User: The target is an Xcc1710-like domain-containing protein from Pseudomonadota, possibly just one domain of it: MKFSQDLNQATYKITAQEDQRIRVNNQWQTQSFIITPNALVEHWSVPHIQSLQANDCTTLLAHQPEVVILGTGQRQHFPEPVILKQFIQQNIGVEIMNTAAACRTFNILVGEGRHVVAGIILD

The starting binder is an antibody Fv: VH: EVQLVQSGAEVKKPGASVKVSCKASGYTFTRYSIHWVRQAPGQGLEWIGGIQPYLGRPFYRRKFQGRVTMTADTSTSTVYMELSSLRSEDTAVYYCARAGLDYYYALDYWGQGTLVTVSS VL: DVQVTQSPSSLSASVGDRVTITCRSSQSFSADLGIDPLSWYLHKPGKAPQLLIYEASNRASGVPDRFSGSGSGTDFTLTISSLQPEDFATYYCQQSVLHKSTFGQGTKVEIK

Computed backbone of the complex, before any changes:
């Protein structure tokens, strides 16, 4: 008989949000992060939307998203077009919104069975 | 002073198309999505879809997919909505509206409306 | 598809009355995070709609204090604490998620 406690494959869910921290399952995140239904990248080196670079978008695309959500901090802010070029070129939908909206949208899309990749900025 | 100014009223026959314009001023055009909402006589408000001008990417209510096309011209700060294969039930006042940055998905400024009448 | 239902469809009230309008969504979009993407609008004949309330309870800029929103999950309420003559209008709630939006059918408020 095979025993495995490590086979508990939890779907990641955002469970709380505050101005400076967001809880994913049972762990608070205090820095920007990437979240998918199956993965959490706890240290996404994008402390605010103005520091977003094209390579950070490549990191999001590496998770093979159906849709990308970019939570831009406390306010919605669109990055320069060149930063988003890869999404446009690959015809991958990118949704840009403030971080609070991104958190609830992530949970909704996961609940619908969508493979969403969210870059969540905590600024 | 945010303003959304729409093109004038249109009279169309069934089966035709209509293209309504919405010219934005008083804010950074590419930072906000523009949505379209209509109201048929005696009816409530009905969301049609919208476009994010920065990406040039529209999104449509499923009911209208295949009949509606939304485009944006960043050089003139103008959004267009084209509705094809018109039917009498498409007679309505069509509004464009801006989604606010701090009110994500809430429509904070509205155009004056464009009456489209579809009659034989 | 989200269904959004308002109640009542119409009402008559006098100036000074407290008016309550309800909005029920077929599903919740708070996603257990305590922020509901529900808005309220005022619409008068021949004029564009006007945003009153966003995120269920926040007044839009320039909206008088007599307008308040409350509720969460699937049940929401717009309250006009003391009806004024200029408040004769049709009121709409709107549920929005990820570029999908549904309006309630509207509530017409008539001044006696």
């Amino acid at each position: 008989m095979k025993f495995s406690q490590d086979l508990n494959q939890a779907t990641y869910k955002i469970t709380a949000q505050e101005d400076q921290r967001i809880r994913v399952n049972n762990q608070w995140q205090t820095q920007s992060f990437i979240i998918t239904p199956n993965a959490l990248v706890e240290h996404w080196s994008v402390p605010h939307i103005q520091s977003l670079q094209a390579n950070d978008c490549t990191t999001l695309l590496a998770h093979q998203p159906e849709v990308v959500i970019l939570g831009t901090g406390q306010r919605q802010h669109f990055p320069e077009p060149v930063i988003l070029k890869q999404f446009i070129q690959q015809n991958i939908g990118v949704e840009i919104m403030n971080t609070a909206a991104a958190c609830r949208t992530f949970n909704i899309l996961v609940g619908e069975g969508r493979h969403v990749v969210a870059g969540i900025i905590l600024d | 002073e945010v303003q959304l100014v729409q093109s004038g009223a249109e009279v169309k026959k069934p089966g035709a198309s209509v293209k309504v314009s919405c010219k934005a001023s008083g804010y950074t055009f590419t930072r906000y999505s523009i949505h379209w909402v209509r109201q048929a006589p005696g009816q409530g408000l009905e969301w049609i879809g919208g476009i994010q001008p920065y990406l040039g990417r529209p999104f449509y209510r499923r009911k209208f997919q295949g009949r509606v096309t939304m485009t944006a011209d960043t050089s003139t700060s103008t959004v267009y909505m084209e509705l094809s294969s018109l039917r009498s039930e498409d007679t309505a006042v069509y509004y464009c509206a801006r989604a606010g940055l701090d009110y994500y998905y809430a429509l904070d400024y509205w155009g004056q409306g464009t009456l489209v009448t579809v009659s034989s | 598809d989200v269904q959004v239902t308002q109640s009542p469809s119409s009402l008559s009230a006098s100036v000074g009355d407290r008016v309550t309008i309800t909005c029920r969504s077929s599903q919740s979009f708070s996603a257990d995070l305590g922020i509901d993407p529900l808005s309220w609008y005022l619409h008068k004949p021949g004029k564009a709609p006007q945003l009153l309330i966003y995120e269920a309870s926040n007044r839009a800029s320039g909206v008088p204090d007599r307008f308040s929103g409350s509720g969460s999950g699937t049940d929401f309420t717009l309250t006009i604490s003391s009806l004024q003559p200029e408040d004769f209008a049709t009121y709409y709630c709107q549920q929005s998620v990820l570029h999908k939006s549904t309006f309630g059918q509207g509530t017409k408020v008539e001044i006696k």

Where do they meet?

Reply: Every structure and outcome here reflects how a structure prediction model sees the interface, and none is a laboratory measurement. Numbering runs sequentially along each chain.

Heavy-chain CDR-H2 covers a hydrophobic patch around target F78 and P81, while CDR-H3 reaches target Q76 and A101. Light-chain CDR-L1 lies across target K13 to A16 and the helix bearing R104 and I108. CDR-L3 meets that helix and target E95.

User: What does heavy-chain R31->W + light-chain D32->Q + light-chain H99->R do?

Reply: It underperforms the starting sequence in silico by a wide margin and is dropped. Originally, heavy-chain R31 in CDR-H1 grazes target Q76, H77 and F78, light-chain D32 forms a salt bridge with target K13, and light-chain H99 hydrogen-bonds to target E95. The variant cannot be placed reliably on the target. Disrupting those polar pairs may contribute, but no single mutation can be blamed.

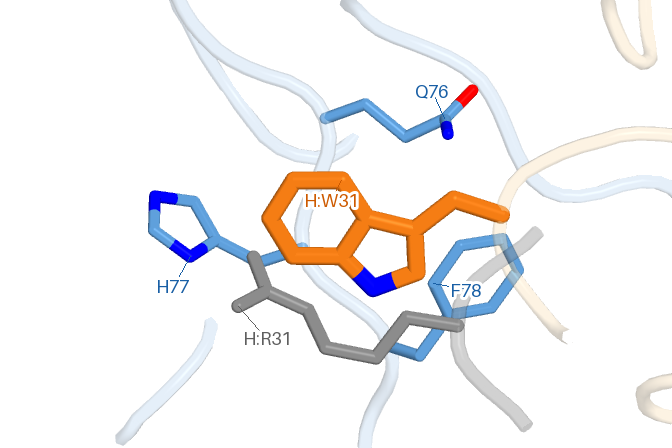
Heavy-chain R31->W beside target Q76, H77 and F78, with the old side chain gray, the new one orange and target residues blue. These views use one predicted model apiece and draw its polar contacts as dashes; the text follows the consensus of the predictions, so the two can differ.

User: How about heavy-chain Y103->P?

Reply: This step outperforms the start in silico and becomes the parent sequence. Neither residue holds a lasting target contact from this CDR-H3 position. Elsewhere, heavy-chain R31 gains a hydrogen bond to target Q76, heavy-chain D102 a salt bridge with target R104, and light-chain F29 a contact with target E112, while light-chain A31 leaves the target helix. Proline restricts the backbone, so it may act by shaping the loop.

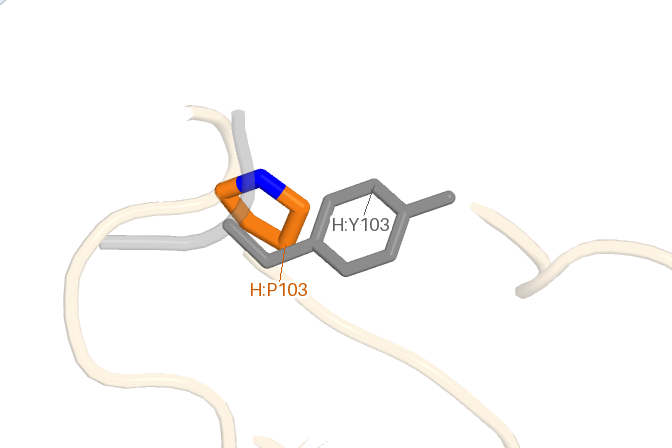
Heavy-chain Y103->P, with the old binder laid onto the new pose and no target residue near enough to draw.

User: And heavy-chain T30->D?

Reply: It ties with the parent sequence in silico and is not kept. Either side chain only brushes target F78 from CDR-H1. The heavy-chain R31 bond to target Q76 and the heavy-chain D102 bridge to target R104 disappear, suggesting that neither is essential here.

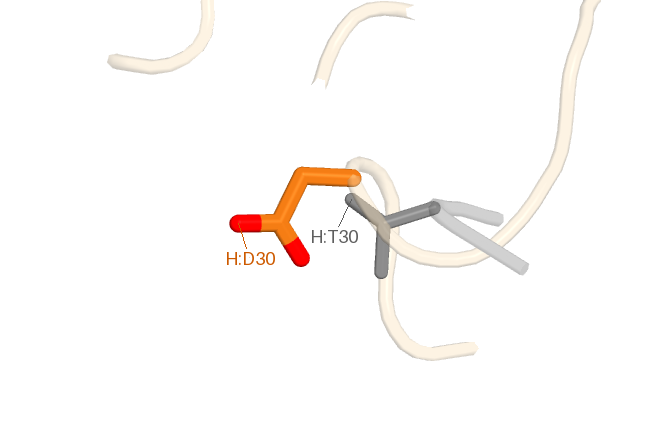
Heavy-chain T30->D, with no target residue near enough to draw.

User: What happens with heavy-chain Y104->F?

Reply: Performance in silico is about level, so tyrosine stays. This CDR-H3 residue rests against target M97, whereas phenylalanine, lacking the hydroxyl, lies against target R104. Light-chain K100 gains a salt bridge with target E112 and light-chain V97 loses target L109, so contacts shift without a clear net benefit.

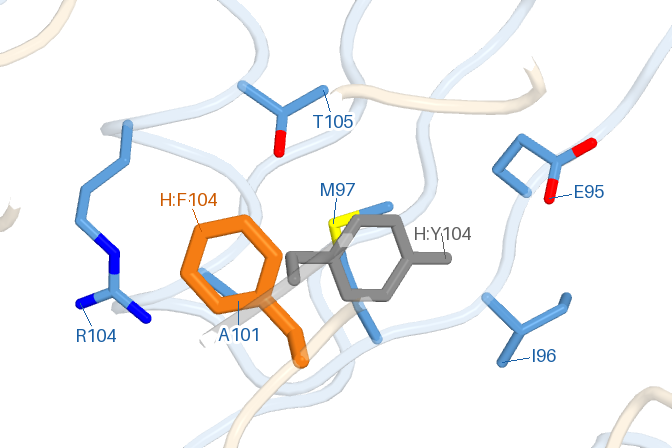
Heavy-chain Y104->F with target M97, A101, R104 and T105.

User: What of heavy-chain L101->I + heavy-chain A106->R + light-chain A31->S?

Reply: The trio outperforms the parent sequence in silico, and all three mutations carry forward. In CDR-H3, I101 settles against target Q76, which leucine only skims, while position 106 has no stable contact either way. In CDR-L1, S31 replaces a disengaged alanine, fitting against target R104 and I108 and hydrogen-bonding through its backbone to target N107. Heavy-chain P103 also now meets target M97 and T105. The renewed hold on the helix is a plausible cause, though this step cannot apportion credit.

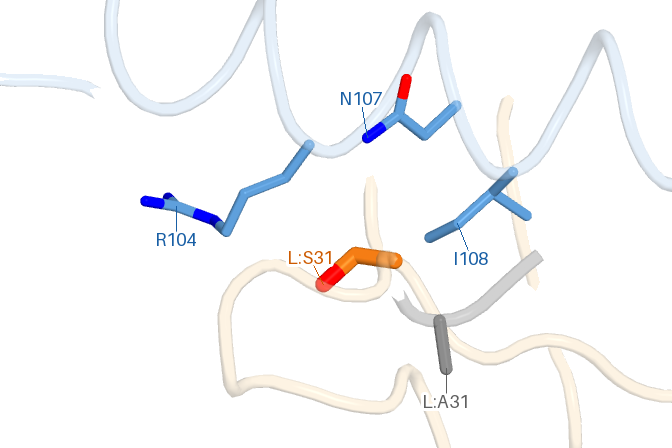
Light-chain A31->S with target R104, N107 and I108.

User: How does heavy-chain P103->Y fare?

Reply: The reversion underperforms in silico, so proline remains. Proline sits against target M97 and T105. Tyrosine spreads over target E95, I96 and M97, hydrogen-bonding to E95 and the I96 backbone, while heavy-chain Y54 loses target L84. The new bonds bring no advantage, which fits the idea that loop shape matters more here.

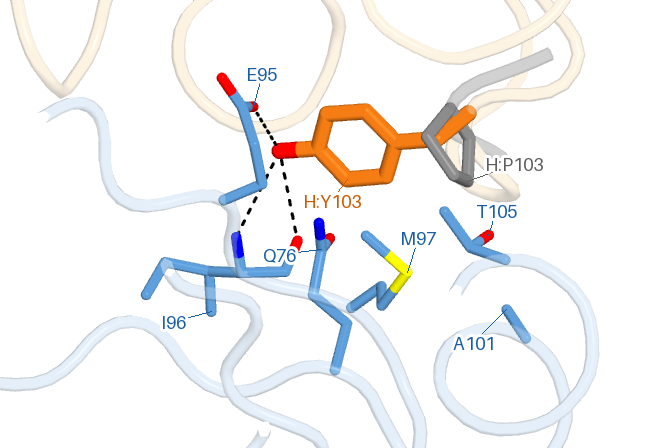
Heavy-chain P103->Y with target E95, I96, M97 and T105.

User: What about light-chain L33->N + I35->L + K100->N?

Reply: It underperforms heavily in silico and is discarded. Light-chain L33 nestles among target I14, A16, C103 and R104, whereas polar asparagine finds no lasting partner. Light-chain position 35 touches target R104 either way. In CDR-L3, N100 exchanges lysine's like-charge approach to target R114 for a hydrogen bond to target E112. Light-chain D32 also loses its bridge to target K13, and light-chain S31 its bond to target N107. Removing a hydrophobic anchor probably loosens CDR-L1, although that mutation is not isolated.

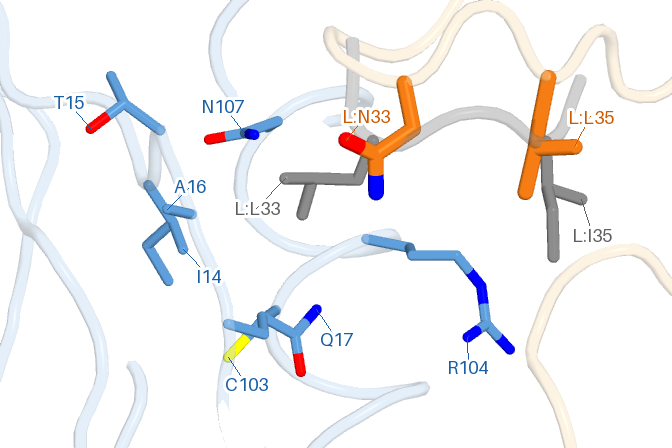
Light-chain L33->N + I35->L with target I14, A16, C103 and R104.

User: And heavy-chain D102->W + light-chain H99->W + light-chain K100->E?

Reply: In silico, this combination greatly underperforms the parent sequence, which stands. Beforehand, heavy-chain D102 has no persistent contact, light-chain H99 touches and hydrogen-bonds to target E95, and light-chain K100 lies against target R114. Afterward, no dependable pose emerges. Two bulky tryptophans might crowd the interface, but there are no new contacts to confirm that.

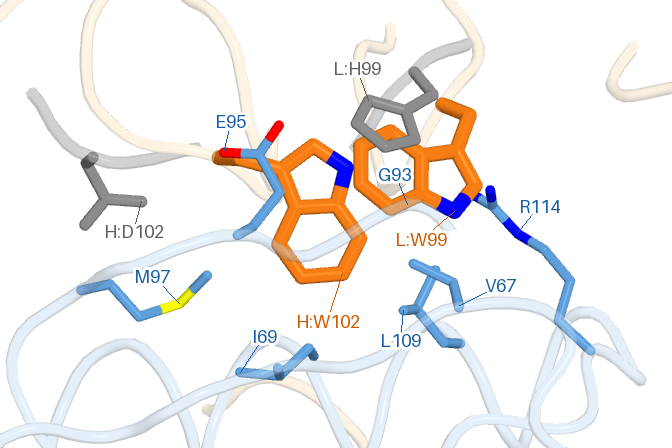
Light-chain H99->W + heavy-chain D102->W laid onto the earlier design's pose, with target E95, M97, L109 and R114.

User: What comes of heavy-chain P103->L + Y104->P + Y105->R?

Reply: This CDR-H3 variant underperforms sharply in silico and is set aside. Heavy-chain L103 only grazes target R104 and T105, replacing proline's fit against target M97 and T105. Heavy-chain P104 gives up tyrosine's hydrogen bond to target R104 and contact with target I108. Heavy-chain R105 brings a positive charge near target R104, where tyrosine has no regular contact. Repulsion and altered loop shape are both plausible, and this step cannot separate them.

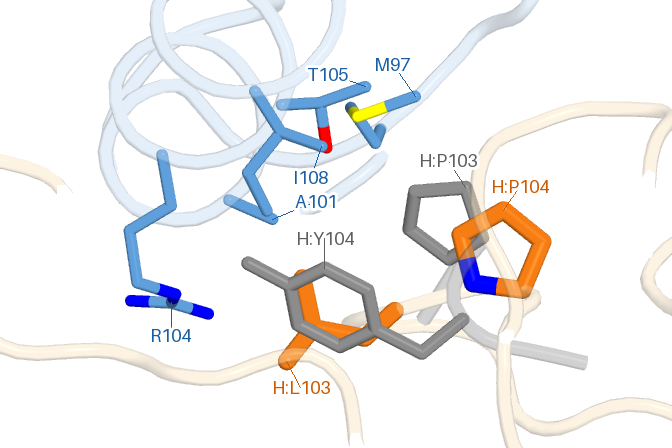
Heavy-chain P103->L + Y104->P with target M97, R104, T105 and I108.

User: How about light-chain S31->E?

Reply: Glutamate underperforms serine in silico and is not adopted. It touches target N107 and I108 but lacks serine's contact with target R104 and the backbone hydrogen bond to N107. Neighboring light-chain D32 also stops resting against target K13. The longer, charged side chain may keep the loop from seating closely on the helix.

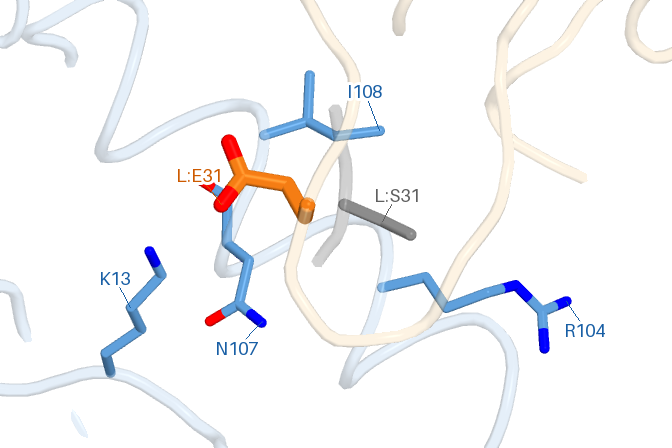
Light-chain S31->E with target K13, R104, N107 and I108.

User: What does heavy-chain Y104->P do alone?

Reply: It outperforms in silico and joins the parent sequence. Tyrosine's bond to target R104 and contact with target I108 give way to a glancing touch on R104. However, heavy-chain D102 now hydrogen-bonds to both the side chain and backbone of target N98, and heavy-chain L55 gains target F78, though a few other contacts lapse. Consecutive prolines may hold CDR-H3 so that D102 faces its partner. This mutation is also in the earlier losing CDR-H3 trio, so a poor combination can conceal a useful member.

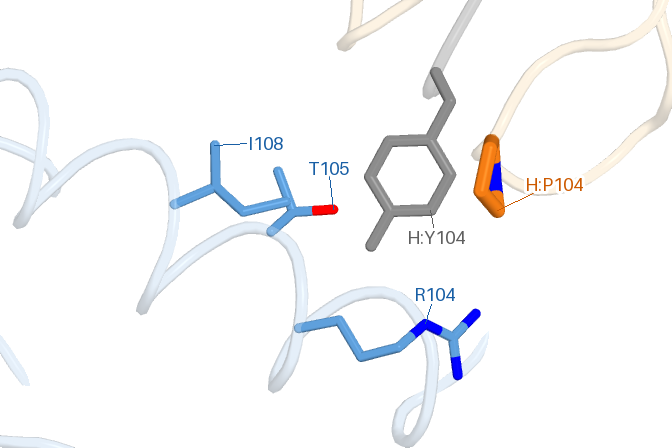
Heavy-chain Y104->P with target R104, T105 and I108.

User: And heavy-chain R31->Q?

Reply: The two versions perform comparably in silico, and arginine stays. Its hydrogen bond to the target Q76 backbone is replaced by a faint contact with target F78, so that bond appears dispensable.

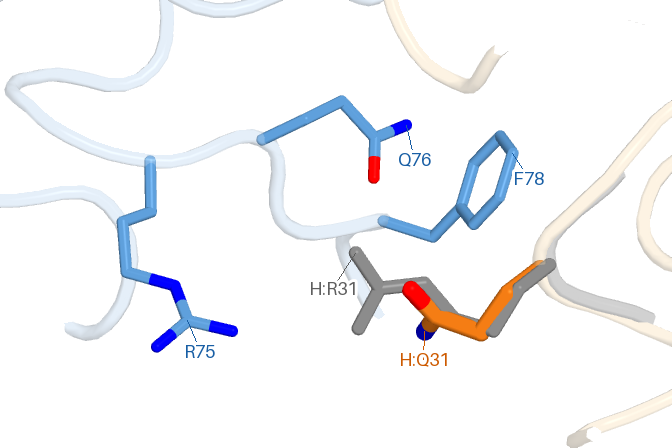
Heavy-chain R31->Q with target R75, Q76 and F78.

User: What happens with heavy-chain R31->Y + heavy-chain P103->Y + light-chain S31->A?

Reply: Together they underperform by a large margin in silico, and none is kept. Heavy-chain Y31 trades the bond to target Q76 for contact with target F78. Heavy-chain Y103 retains target M97 and a backbone bond to target R104, but meets target T105 instead of A101. Light-chain A31 rests on target N107, without serine's backbone bond or its contacts with target R104 and I108. Heavy-chain D102 also loses its bonds to target N98. The proline reversion is unfavorable alone on an earlier parent sequence, so it probably contributes.

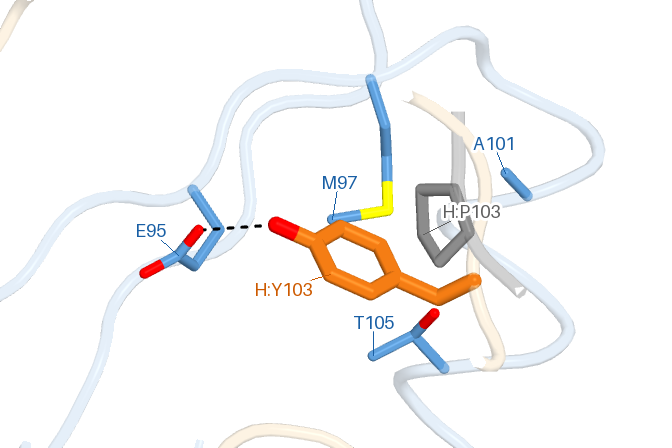
Heavy-chain P103->Y with target E95, M97, A101 and T105.

User: How does heavy-chain D102->G fare?

Reply: This single mutation severely underperforms in silico, so aspartate is retained. Glycine loses the hydrogen bonds and close fit to target N98 and merely skims target M97. The heavy-chain P103 backbone bond to target R104 goes too, as do the contacts of heavy-chain L55 with target F78 and light-chain F29 with target E112. Glycine likely both removes a polar anchor and makes the loop more flexible.

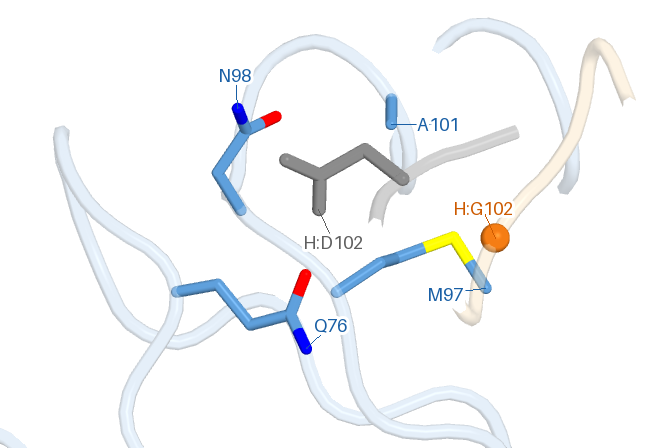
Heavy-chain D102->G with target Q76, M97, N98 and A101.

User: What about heavy-chain I101->L?

Reply: It roughly matches the parent sequence in silico, and isoleucine stays. Leucine lightly touches target Q76 and I96, where isoleucine sits firmly against Q76. Either isomer seems adequate, hinting that the earlier three-mutation gain owes more to its other members.

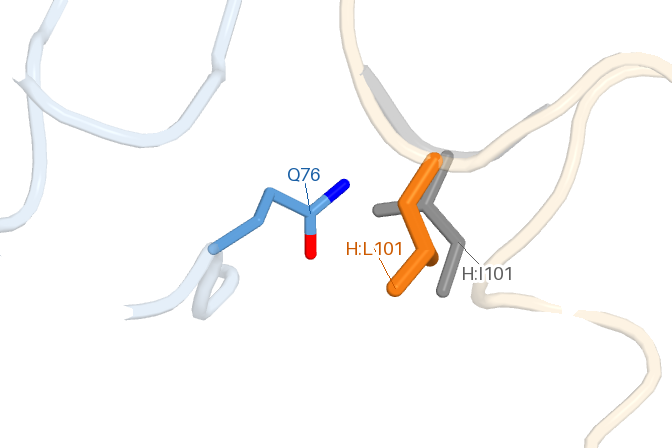
Heavy-chain I101->L with target Q76.

User: Which design is best overall?

Reply: The one carrying heavy-chain L101->I + Y103->P + Y104->P + A106->R and light-chain A31->S. It far outperforms the start in silico, with a confidently predicted interface.

Its sequence is: VH: EVQLVQSGAEVKKPGASVKVSCKASGYTFTRYSIHWVRQAPGQGLEWIGGIQPYLGRPFYRRKFQGRVTMTADTSTSTVYMELSSLRSEDTAVYYCARAGIDPPYRLDYWGQGTLVTVSS VL: DVQVTQSPSSLSASVGDRVTITCRSSQSFSSDLGIDPLSWYLHKPGKAPQLLIYEASNRASGVPDRFSGSGSGTDFTLTISSLQPEDFATYYCQQSVLHKSTFGQGTKVEIK

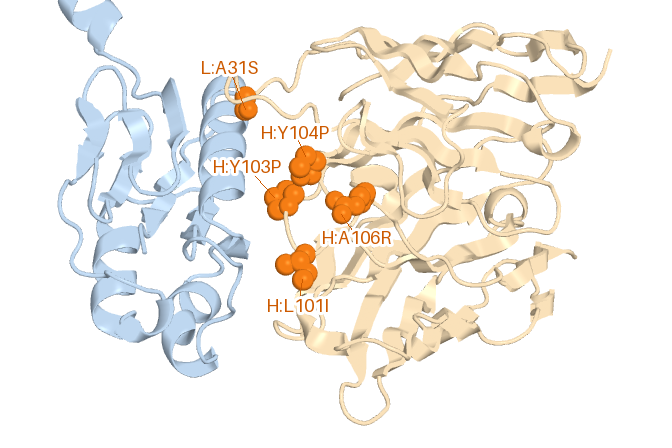
The whole final complex, with the target pale blue, the binder pale orange and side chains that differ from the start as orange spheres.

User: What does this target want from a binder?

Reply: The predictions favor a CDR-H3 with aspartate at heavy-chain 102 to hydrogen-bond with target N98, followed by prolines at 103 and 104 that probably set its shape. In the light chain, they favor small S31 against the target helix and, on evidence from combined mutations only, acidic D32 beside target K13, hydrophobic L33 among target I14, A16 and C103, and H99 at target E95.

Heavy-chain Y54 on target F78 and P81, and light-chain F29, V97 and L98 around target I108 and L109, supply aromatic and aliphatic contacts, though no step tests them. Heavy-chain 30, 31 and 101 tolerate the single substitutions tried.

The predictions disfavor glycine at heavy-chain 102, tyrosine at heavy-chain 103 and glutamate at light-chain 31. More tentatively, they argue against tryptophans at the polar contacts and added positive charge near target R104.